# Fitting an antibody Fv to a fish CARD domain

The target is a CARD domain-containing protein from Percomorphaceae, a group of fishes, and the sequence used may be just one domain of it. The site was a helical face bearing both charged and hydrophobic side chains, together with the nearby N-terminus.

Target sequence: MSRLLTVRSQFIERVSEPVLNKLLDKLLQQRVINDQEMESVRSQQSRADKARDVMDTVRRKGREARLLLIAALCEEDRCLSTELNLNEDRLGKSL

Starting Fv: VH: EVQLVESGGGLVQPGGSLRLSCAASGFTVSDYYMHWVRQAPGKGLEWVAYISLDFGEIYYADSVKGRFTISADTSKNTAYLQMNSLRAEDTAVYYCAREQFLDFRPALLYWGQGTLVTVSS VL: DIQMTQSPSSLSASVGDRVTITCRASQSIGSFLAWYQQKPGKAPKLLIYSATSLQSGVPSRFSGSRSGTDFTLTISSLQPEDFATYYCQQTLFDRNTFGQGTKVEIK

Structure prediction before any mutation:
């Protein structure tokens, strides 16, 4: 499965609201999401629901959108991206 | 260990067809983007197509769109390139390659040895 | 369709020289650029991914940099085994376009 699908539940559980806000700002600036999608995320009641909405919206938008989300997460939350193994090739490194 | 082995190249007349195979070992083809990249004699690398079975995503270079079909068969752990309506300019060594999966920054880390396709009258 | 323009198309250099190869994208690709080395009769080998990240097992004399849509591969001290052709590739857009290549010849 894709790395993004593999880490979906951990992203939703663990991403902080301050990091999520920074991700949203970057995704809007890069035109990965539009104002309507941003407003939809902001209307969610919980941090977890906001994270779920962002992840699932980006997944539907294709490869470019997914790459930009992952790059933004690696930039904004190195600790979380490291724990989710987003910065390393597990197969390549162990070979 | 990760290995990719291409086969199916050969000599074919213009308008003909060939199917290339890329047998994979050390990983499951459905888990990765698989690519075909070609190189005409004395020329540079030209990206041809990629497939991801997990995402259901397939893309082609404009030069081959409508004539080539990329596919993969998980039960045989093999990717394929069906080449129809071949032209002289399709003459090239064809490589299959696999993206890096785990670092989320796509690049072609593993390559096969290449298989030569010659399209000539 | 995105164009990747490499320069120079070829160069000659002596062992020990600093060699710089550039690649320009016709539109923004962020840091989604890879560099490859290819020796005659061999498949390409990945050197740099994400514009600046050195692939495991690649000598530290290789480095990558980015300024906007301009990307640079640098070999800090050219070695005899570095005779090869080098390619950049954008990896963001679906049609993962390569540059036309730069042939490095050692005097």
């Amino acid at each position: 499965m894709s790395r993004l699908l593999t880490v979906r539940s951990q992203f939703i559980e663990r991403v902080s609201e301050p990091v999520l806000n920074k991700l949203l700002d970057k995704l809007l600036q890069q035109r990965v999401i539009n104002d309507q999608e941003m407003e939809s995320v902001r209307s969610q009641q919980s941090r977890a629901d906001k994270a779920r909405d962002v992840m699932d919206t980006v997944r539907r938008k294709g490869r470019e959108a997914r790459l930009l989300l992952i790059a933004a997460l690696c930039e904004e939350d190195r600790c979380l991206s490291t724990e989710l193994n987003l910065n390393e090739d597990r197969l390549g490194k162990s070979l | 260990e990760v290995q990719l082995v291409e086969s199916g190249g050969g000599l074919v007349q213009p308008g003909g067809s060939l199917r290339l195979s890329c047998a994979a070992s050390g990983f499951t083809v459905s888990d990765y983007y698989m690519h075909w990249v070609r190189q005409a004699p004395g020329k540079g690398l030209e990206w041809v197509a990629y497939i991801s079975l997990d995402f259901g995503e397939i893309y082609y270079a404009d030069s081959v769109k409508g004539r080539f079909t990329i596919s993969a068969d998980t039960s045989k752990n093999t990717a394929y390139l069906q080449m129809n309506s071949l032209r002289a300019e399709d003459t090239a060594v064809y490589y299959c390659a696999r993206e890096q999966f785990l670092d989320f920054r796509p690049a072609l880390l593993y390559w096969g040895q290449g298989t030569l396709v010659t399209v000539s009258s | 369709d995105i164009q990747m323009t490499q320069s120079p198309s070829s160069l000659s250099a002596s062992v020990g020289d600093r060699v710089t190869i550039t690649c320009r994208a016709s539109q923004s690709i962020g840091s989604f650029l890879a560099w490859y080395q290819q020796k005659p009769g061999k498949a390409p080998k990945l050197l740099i991914y994400s514009a600046t990240s050195l692939q495991s097992g690649v000598p530290s004399r290789f480095s990558g940099s980015r300024s906007g849509t301009d990307f640079t591969l640098t070999i800090s001290s050219l070695q005899p085994e570095d005779f090869a052709t080098y390619y950049c590739q954008q990896t963001l857009f679906d049609r993962n376009t390569f540059g036309q290549g730069t042939k490095v010849e050692i005097k």

Numbering runs sequentially along each chain rather than by an antibody scheme. Antibody residues are labelled heavy or light, and all others belong to the target. Nothing here was measured at the bench: the structures were predicted, and each change in binding was judged from those predictions.

At the start, heavy Tyr33, Glu57 and Glu99 engaged the target's Arg63 and Arg66, while heavy CDR3 and the light chain covered the patch around Leu67. Each candidate was made from the running best and compared with it.

## Heavy CDR3 and its light-chain neighbors

The first candidate had asparagine in place of heavy Arg98, aspartate in place of heavy Phe101 and tryptophan in place of light Phe32. The arginine had no lasting target contact, heavy Phe101 lay against Arg3, and light Phe32 covered Leu67 and Ala71. Predicted affinity held level. In a shifted pose, the tryptophan also reached Ile70, while the aspartate only grazed Arg3, so gains and losses may have cancelled.

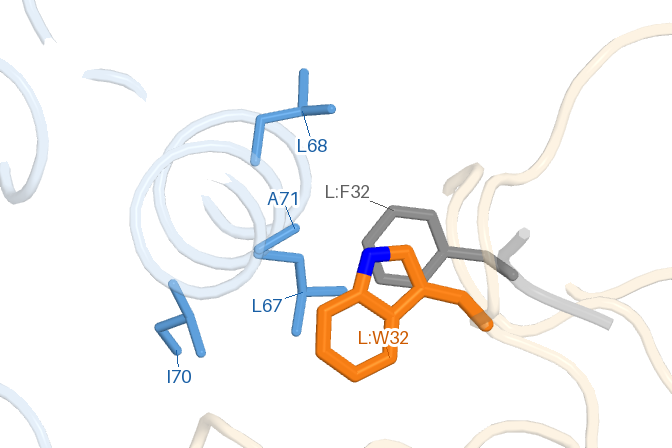
Tryptophan in place of light Phe32 near Leu67, Ile70 and Ala71, with the old side chain gray, the new one orange and target residues blue. These views use one predicted model apiece and draw its polar contacts as dashes; the discussion ignores those that don't recur across predictions.

Next came histidine in place of heavy Phe101, beside Arg3, and serine in place of heavy Pro106, which rested on Leu67. The candidate matched the running best in silico and was set aside. Histidine packed against Arg3 and hydrogen-bonded to it, while serine scarcely met Arg63 and Leu67. Neither original side chain seemed essential in this pose.

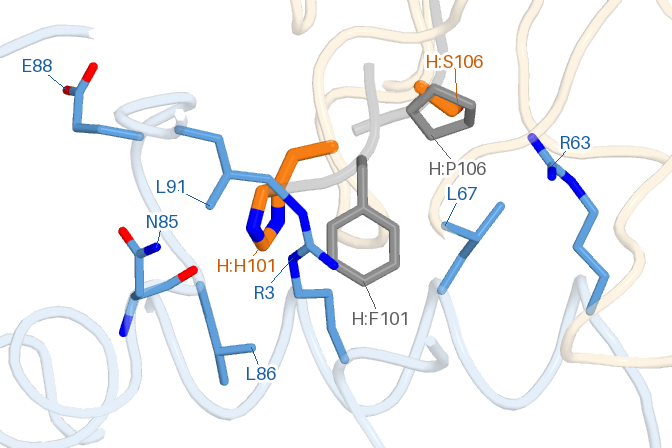
Histidine in place of heavy Phe101 and serine in place of heavy Pro106, with target Arg3, Arg63 and Leu67.

A single mutation put glutamate in place of heavy Asp103, which only brushed Arg3 and Glu88. Predicted affinity rose, and this became the running best. The longer acid found no consistent partner, so its own contacts did not explain the gain. The pose moved, however, carrying heavy Phe101 onto Leu67 and Ile70 and heavy Asp31 onto Lys93.

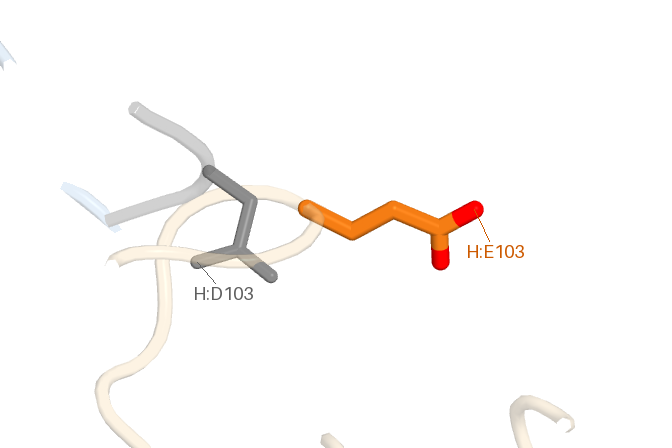
Glutamate in place of heavy Asp103, with the old binder overlaid on the new pose and no target residue near enough to draw.

Valine in place of heavy Phe104 was paired with tyrosine in place of light Phe93. The heavy-chain ring had been touching Ile70, Cys74 and Ser81, and the light-chain ring Glu64. This candidate underperformed in silico. Tyrosine kept the Glu64 contact, but valine ended up against Arg3 in an altered pose. It may have been too small to cover the hydrophobic surface, though neither mutation was tested alone.

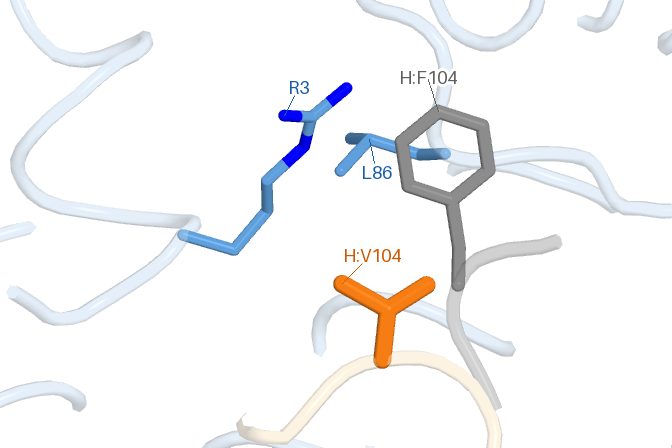
Valine in place of heavy Phe104 near target Arg3 and Leu86, with the old binder overlaid on the new pose.

## The loops flanking heavy CDR3

Another candidate carried asparagine in place of heavy Asp54, which lay against Lys93, and threonine in place of light Leu92, which touched Glu64, Leu67 and Leu68. Predicted affinity fell sharply. No reliable pose emerged, leaving no new contacts to read. Losing a charge beside a lysine or shrinking a hydrophobic contact could each have been responsible.

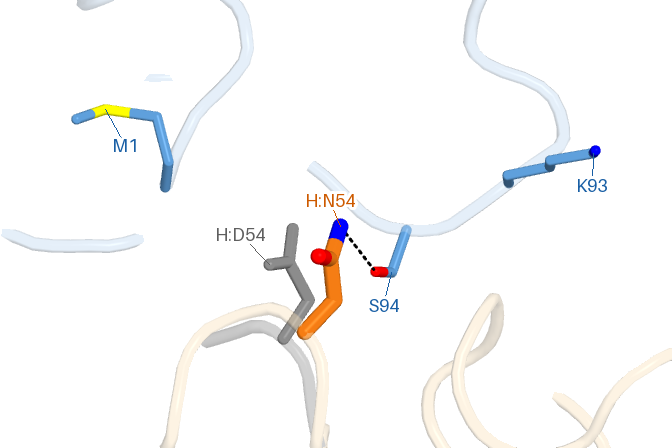
Asparagine in place of heavy Asp54, with target Met1, Lys93 and Ser94.

Serine in place of heavy Asp31, glycine in place of heavy Phe101 and tyrosine in place of light Phe32 were then combined. The old residues had touched, respectively, Lys93, Leu67 with Ile70, and Leu67 with Ala71. The candidate performed on a par with the running best in silico. Serine and glycine contributed little contact, but tyrosine hydrogen-bonded to the Leu67 backbone and the pose shifted to pair heavy Glu103 with Arg66, perhaps compensating.

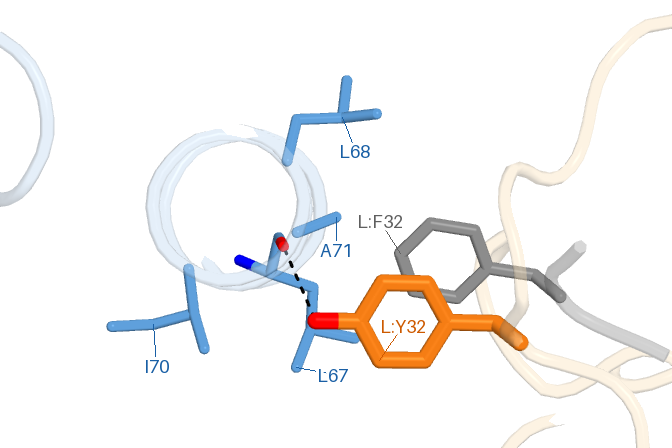
Tyrosine in place of light Phe32, with target Leu67, Ile70 and Ala71.

Glutamate went in place of heavy Leu102, a residue with no regular target partner. Predicted affinity was essentially unchanged. The pose shifted, yet the new acid only skimmed Arg3. A charge probably offers little unless it settles against an opposite one.

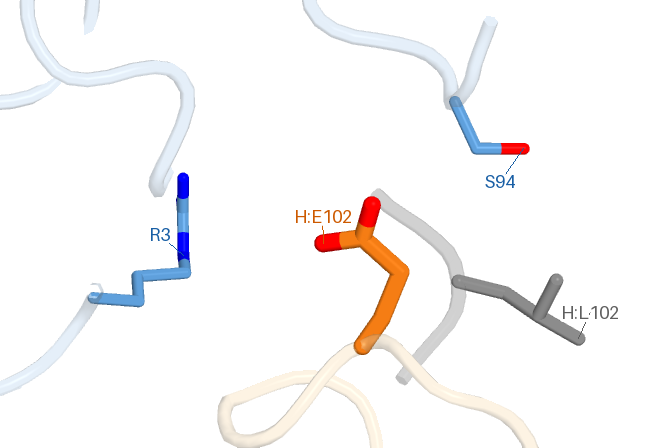
Glutamate in place of heavy Leu102 near target Arg3 and Ser94, with the old binder overlaid on the new pose.

Three light-chain mutations followed: tyrosine in place of Gly30, asparagine in place of Asp94 and histidine in place of Asn96. The glycine had no stable contact, and the other two only grazed Arg63. The set was predicted to stabilize the complex, and all three were carried forward.

Light Tyr30 spread over Leu68, Ala71 and Glu75, light Asn94 hydrogen-bonded to Glu64, and light His96 stayed marginal. The ring plausibly covered unused helix surface, while the neutral amide suited a glutamate that aspartate would repel, but their shares could not be separated. In the new pose, heavy CDR3 met both the target's N-terminus and its C-terminal tail.

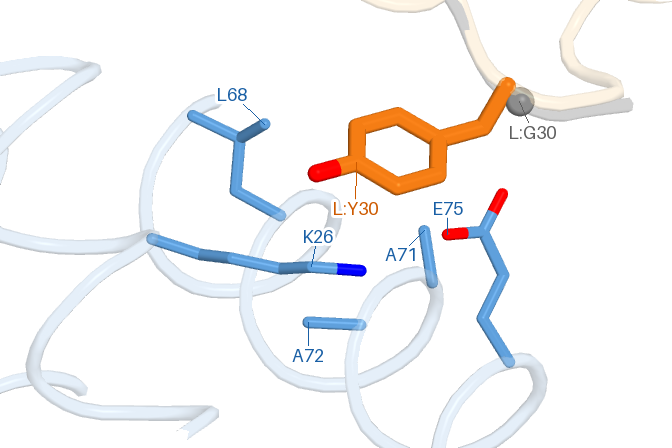
Tyrosine in place of light Gly30 near target Leu68, Ala71 and Glu75, with the old binder overlaid on the new pose.

## The target's termini and arginines

On the heavy chain, serine in place of Asp31, glycine in place of Phe101 and glutamate in place of Leu102 were now tried together. Heavy Asp31 and Phe101 had backbone hydrogen bonds to Arg90, the ring also touched Asp89 and Leu91, and the leucine touched Leu95. Predicted affinity barely moved. Serine and glycine let go of the target, while glutamate settled against Arg90. Either that made up the difference or the lost contacts were worth little.

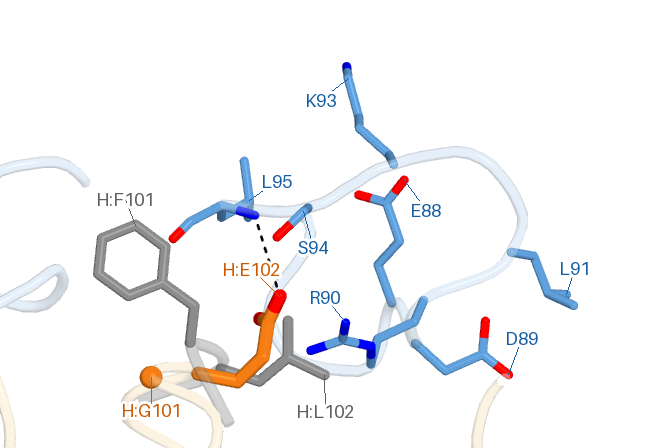
Glutamate in place of heavy Leu102 and glycine in place of heavy Phe101, with target Asp89, Arg90, Leu91 and Leu95.

The next candidate put glycine in place of heavy Leu102 and restored two starting residues, aspartate in place of heavy Glu103 and asparagine in place of light His96. The leucine had touched Leu95, the histidine had brushed Arg63, and the glutamate linked Ser2, Arg3, Arg66 and Arg90. The combination was predicted to destabilize the complex. The pose changed, and aspartate kept only the Arg66 salt bridge, while the other new residues made little or no contact. Glutamate's extra reach probably mattered, in keeping with its earlier solo result.

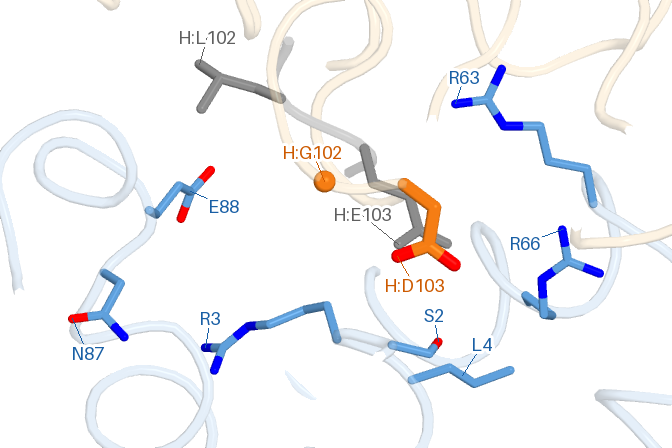
Aspartate in place of heavy Glu103 and glycine in place of heavy Leu102, with target Ser2, Arg3, Arg63 and Arg66.

Histidine in place of heavy Tyr33 came with arginine in place of light Leu92. The tyrosine had lain against Arg63 and hydrogen-bonded to Arg66, and the leucine had covered Leu67 and Leu68. This pair underperformed badly in silico, and its pose could not be trusted. Both replacements of light Leu92 had now coincided with an uncertain pose, hinting that this spot needed a hydrophobic side chain, although each came with a heavy-chain mutation.

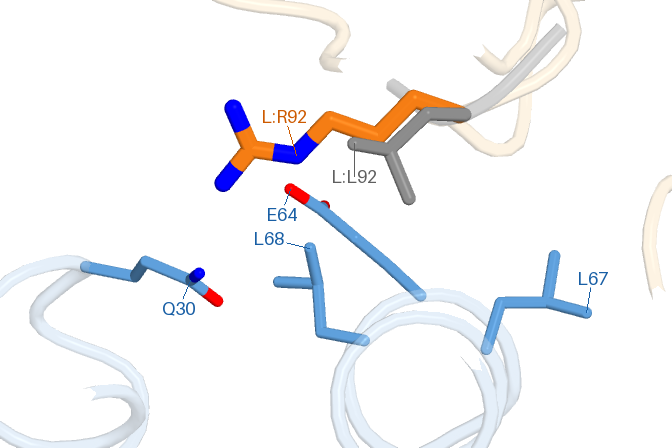
Arginine in place of light Leu92, with target Glu64, Leu67 and Leu68.

Isoleucine was tried in place of heavy Arg105, which lay against Asn87 and hydrogen-bonded to it. Predicted affinity fell. Isoleucine made no lasting contact, and the adjacent heavy Pro106 came away from Arg63 and Leu67. The long polar side chain had probably helped position this stretch of the loop.

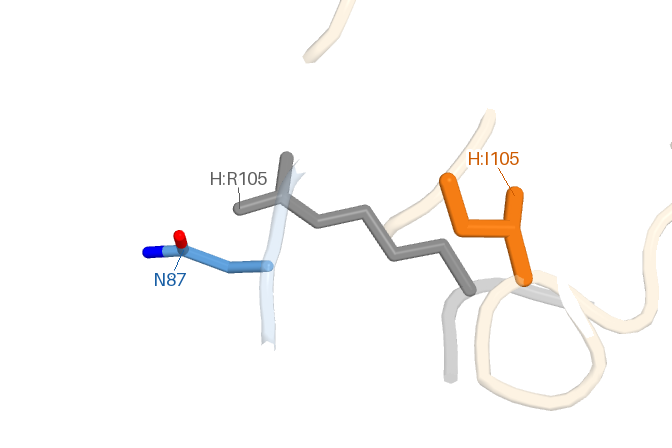
Isoleucine in place of heavy Arg105, with target Asn87.

Serine in place of heavy Asp31, whose backbone bonded to Arg90, was then tested alone. It made no appreciable difference in silico. That bond disappeared, as did one between heavy Asp54 and the Met1 backbone, suggesting that both were dispensable.

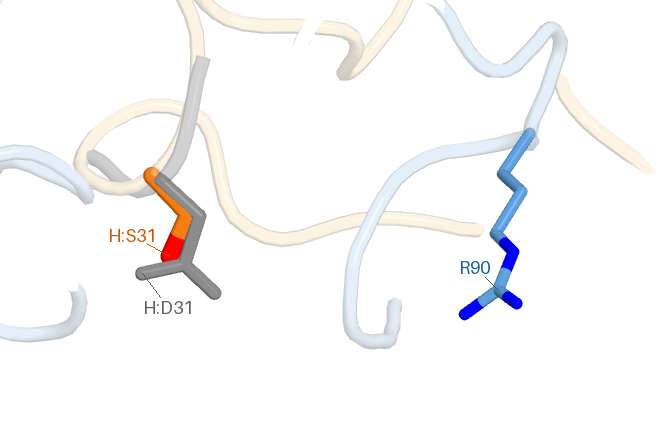
Serine in place of heavy Asp31, with target Arg90.

## The helix face and the loop above it

Glutamine in place of heavy Glu99 was combined with proline in place of light Phe32. The glutamate had formed a salt bridge with Arg63, and the ring had covered Leu67 and Ala71. Predicted affinity dropped steeply. Glutamine lost hold of Arg63, proline touched only Ala71, and heavy Glu103 lost its salt bridge to Arg66. Neutralizing an acid facing these arginines was a plausible cause, but proline could also have distorted light CDR1.

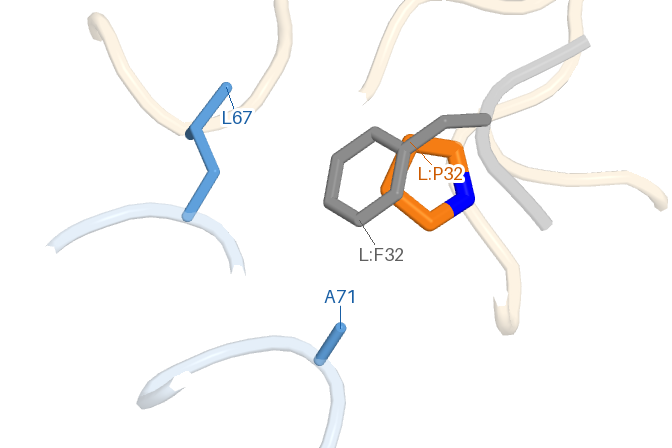
Proline in place of light Phe32, with target Leu67 and Ala71.

Proline in place of heavy Phe101, which ran along Asp89, Arg90 and Leu91, was joined by glutamine in place of light Phe32, over Leu67 and Ala71. The candidate outperformed the running best in silico and replaced it.

Proline kept the Asp89 contact and the backbone bond to Arg90, while glutamine hardly touched the helix. Heavy Asp31 and Tyr32 closed onto Leu91, and heavy Phe104 gained Arg66. Proline may have stiffened the loop in a useful shape, though neither mutation was isolated. Since the light Phe32 ring proved expendable here, its loss alone seemed unlikely to explain the preceding candidate.

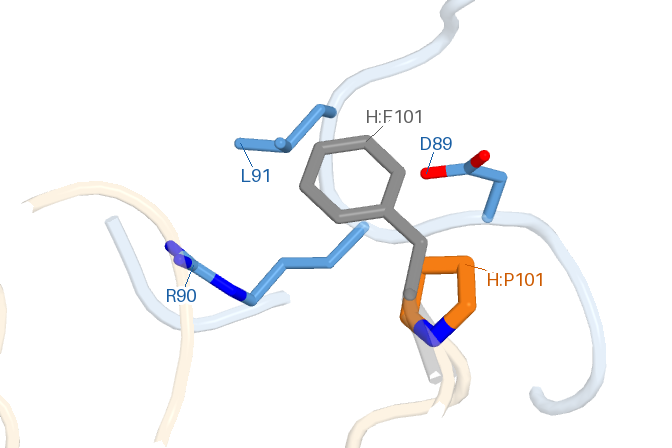
Proline in place of heavy Phe101, with target Asp89, Arg90 and Leu91.

Serine in place of heavy Glu103, isoleucine in place of heavy Phe104 and histidine in place of light Phe93 came next. The glutamate had linked Ser2, Arg3, Arg66 and Arg90, the heavy-chain ring had nestled among Arg3, Leu4, Arg66, Leu67, Ile70 and Leu86, and the light-chain ring had touched Glu64. The mutations were predicted to destabilize the complex severely. Serine offered only a backbone bond to Arg63, and isoleucine missed Leu4, Arg66 and Leu67. Histidine's new hydrogen bond to Glu64 apparently could not offset these losses.

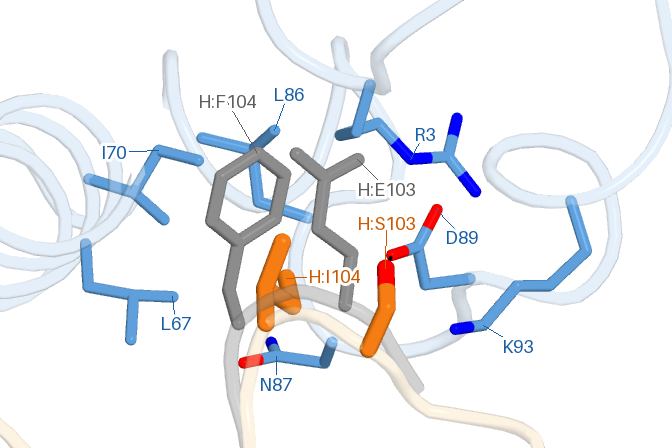
Isoleucine in place of heavy Phe104 and serine in place of heavy Glu103, with target Arg3, Leu67, Ile70 and Leu86.

Leucine was introduced both in place of heavy Phe104, in that same pocket, and in place of light Tyr30, which covered Leu68, Ala71, Ala72 and Glu75. This candidate underperformed by a wide margin in silico. The leucines kept their predecessors' partners except Leu86, although heavy CDR1 came away from Arg90 and Leu91. Such similar contacts only partly explained the drop, and broad, flat rings may simply have fitted more snugly.

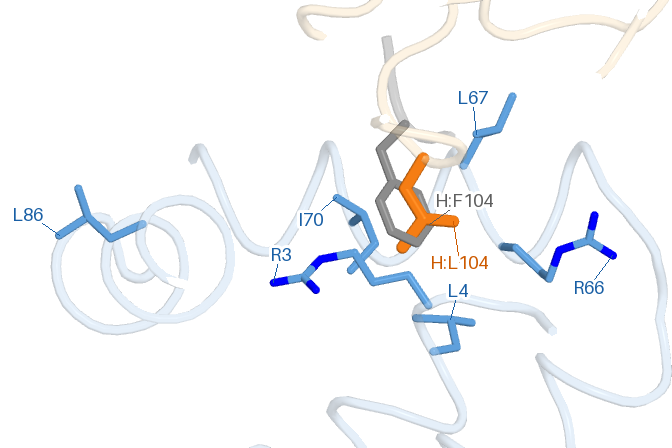
Leucine in place of heavy Phe104, with target Arg3, Leu4, Arg66, Leu67, Ile70 and Leu86.

## The interface as a whole

The overall best design carried heavy Pro101 and Glu103 with light Tyr30, Gln32, Asn94 and His96. It far outperformed the starting Fv in silico, and its interface was predicted with confidence.

Final Fv: VH: EVQLVESGGGLVQPGGSLRLSCAASGFTVSDYYMHWVRQAPGKGLEWVAYISLDFGEIYYADSVKGRFTISADTSKNTAYLQMNSLRAEDTAVYYCAREQPLEFRPALLYWGQGTLVTVSS VL: DIQMTQSPSSLSASVGDRVTITCRASQSIYSQLAWYQQKPGKAPKLLIYSATSLQSGVPSRFSGSRSGTDFTLTISSLQPEDFATYYCQQTLFNRHTFGQGTKVEIK

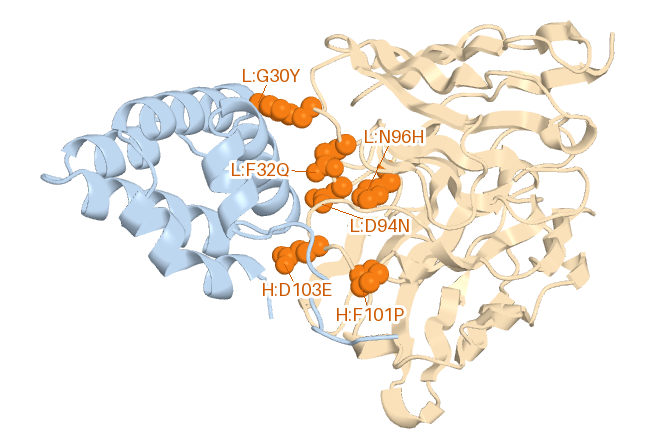
The final complex, with the target pale blue, the binder pale orange and side chains that differ from the start as orange spheres.

The predictions favored acids facing the target's arginines: heavy Glu99 at Arg63, and heavy Glu57 and Glu103 at Arg66, with heavy Tyr33 alongside. At heavy 103, glutamate was preferred to the shorter aspartate. Heavy Arg105 suited Asn87, and light Asn94 supplied a neutral hydrogen-bonding partner for Glu64.

On the hydrophobic surface, they favored heavy Phe104 among Leu4, Leu67, Ile70 and Leu86, light Tyr30 over Leu68 and Ala71, and light Leu92 against Leu67. Heavy 31 and 101 tolerated change, and the best design paired proline at heavy 101 with glutamine at light 32.

The predictions argued against isoleucine at heavy 105. With less certainty, because these mutations came in combinations, they also disfavored aliphatic replacements for heavy Phe104 or light Tyr30, polar residues at light 92, and removing the charge from heavy Glu99 or Glu103.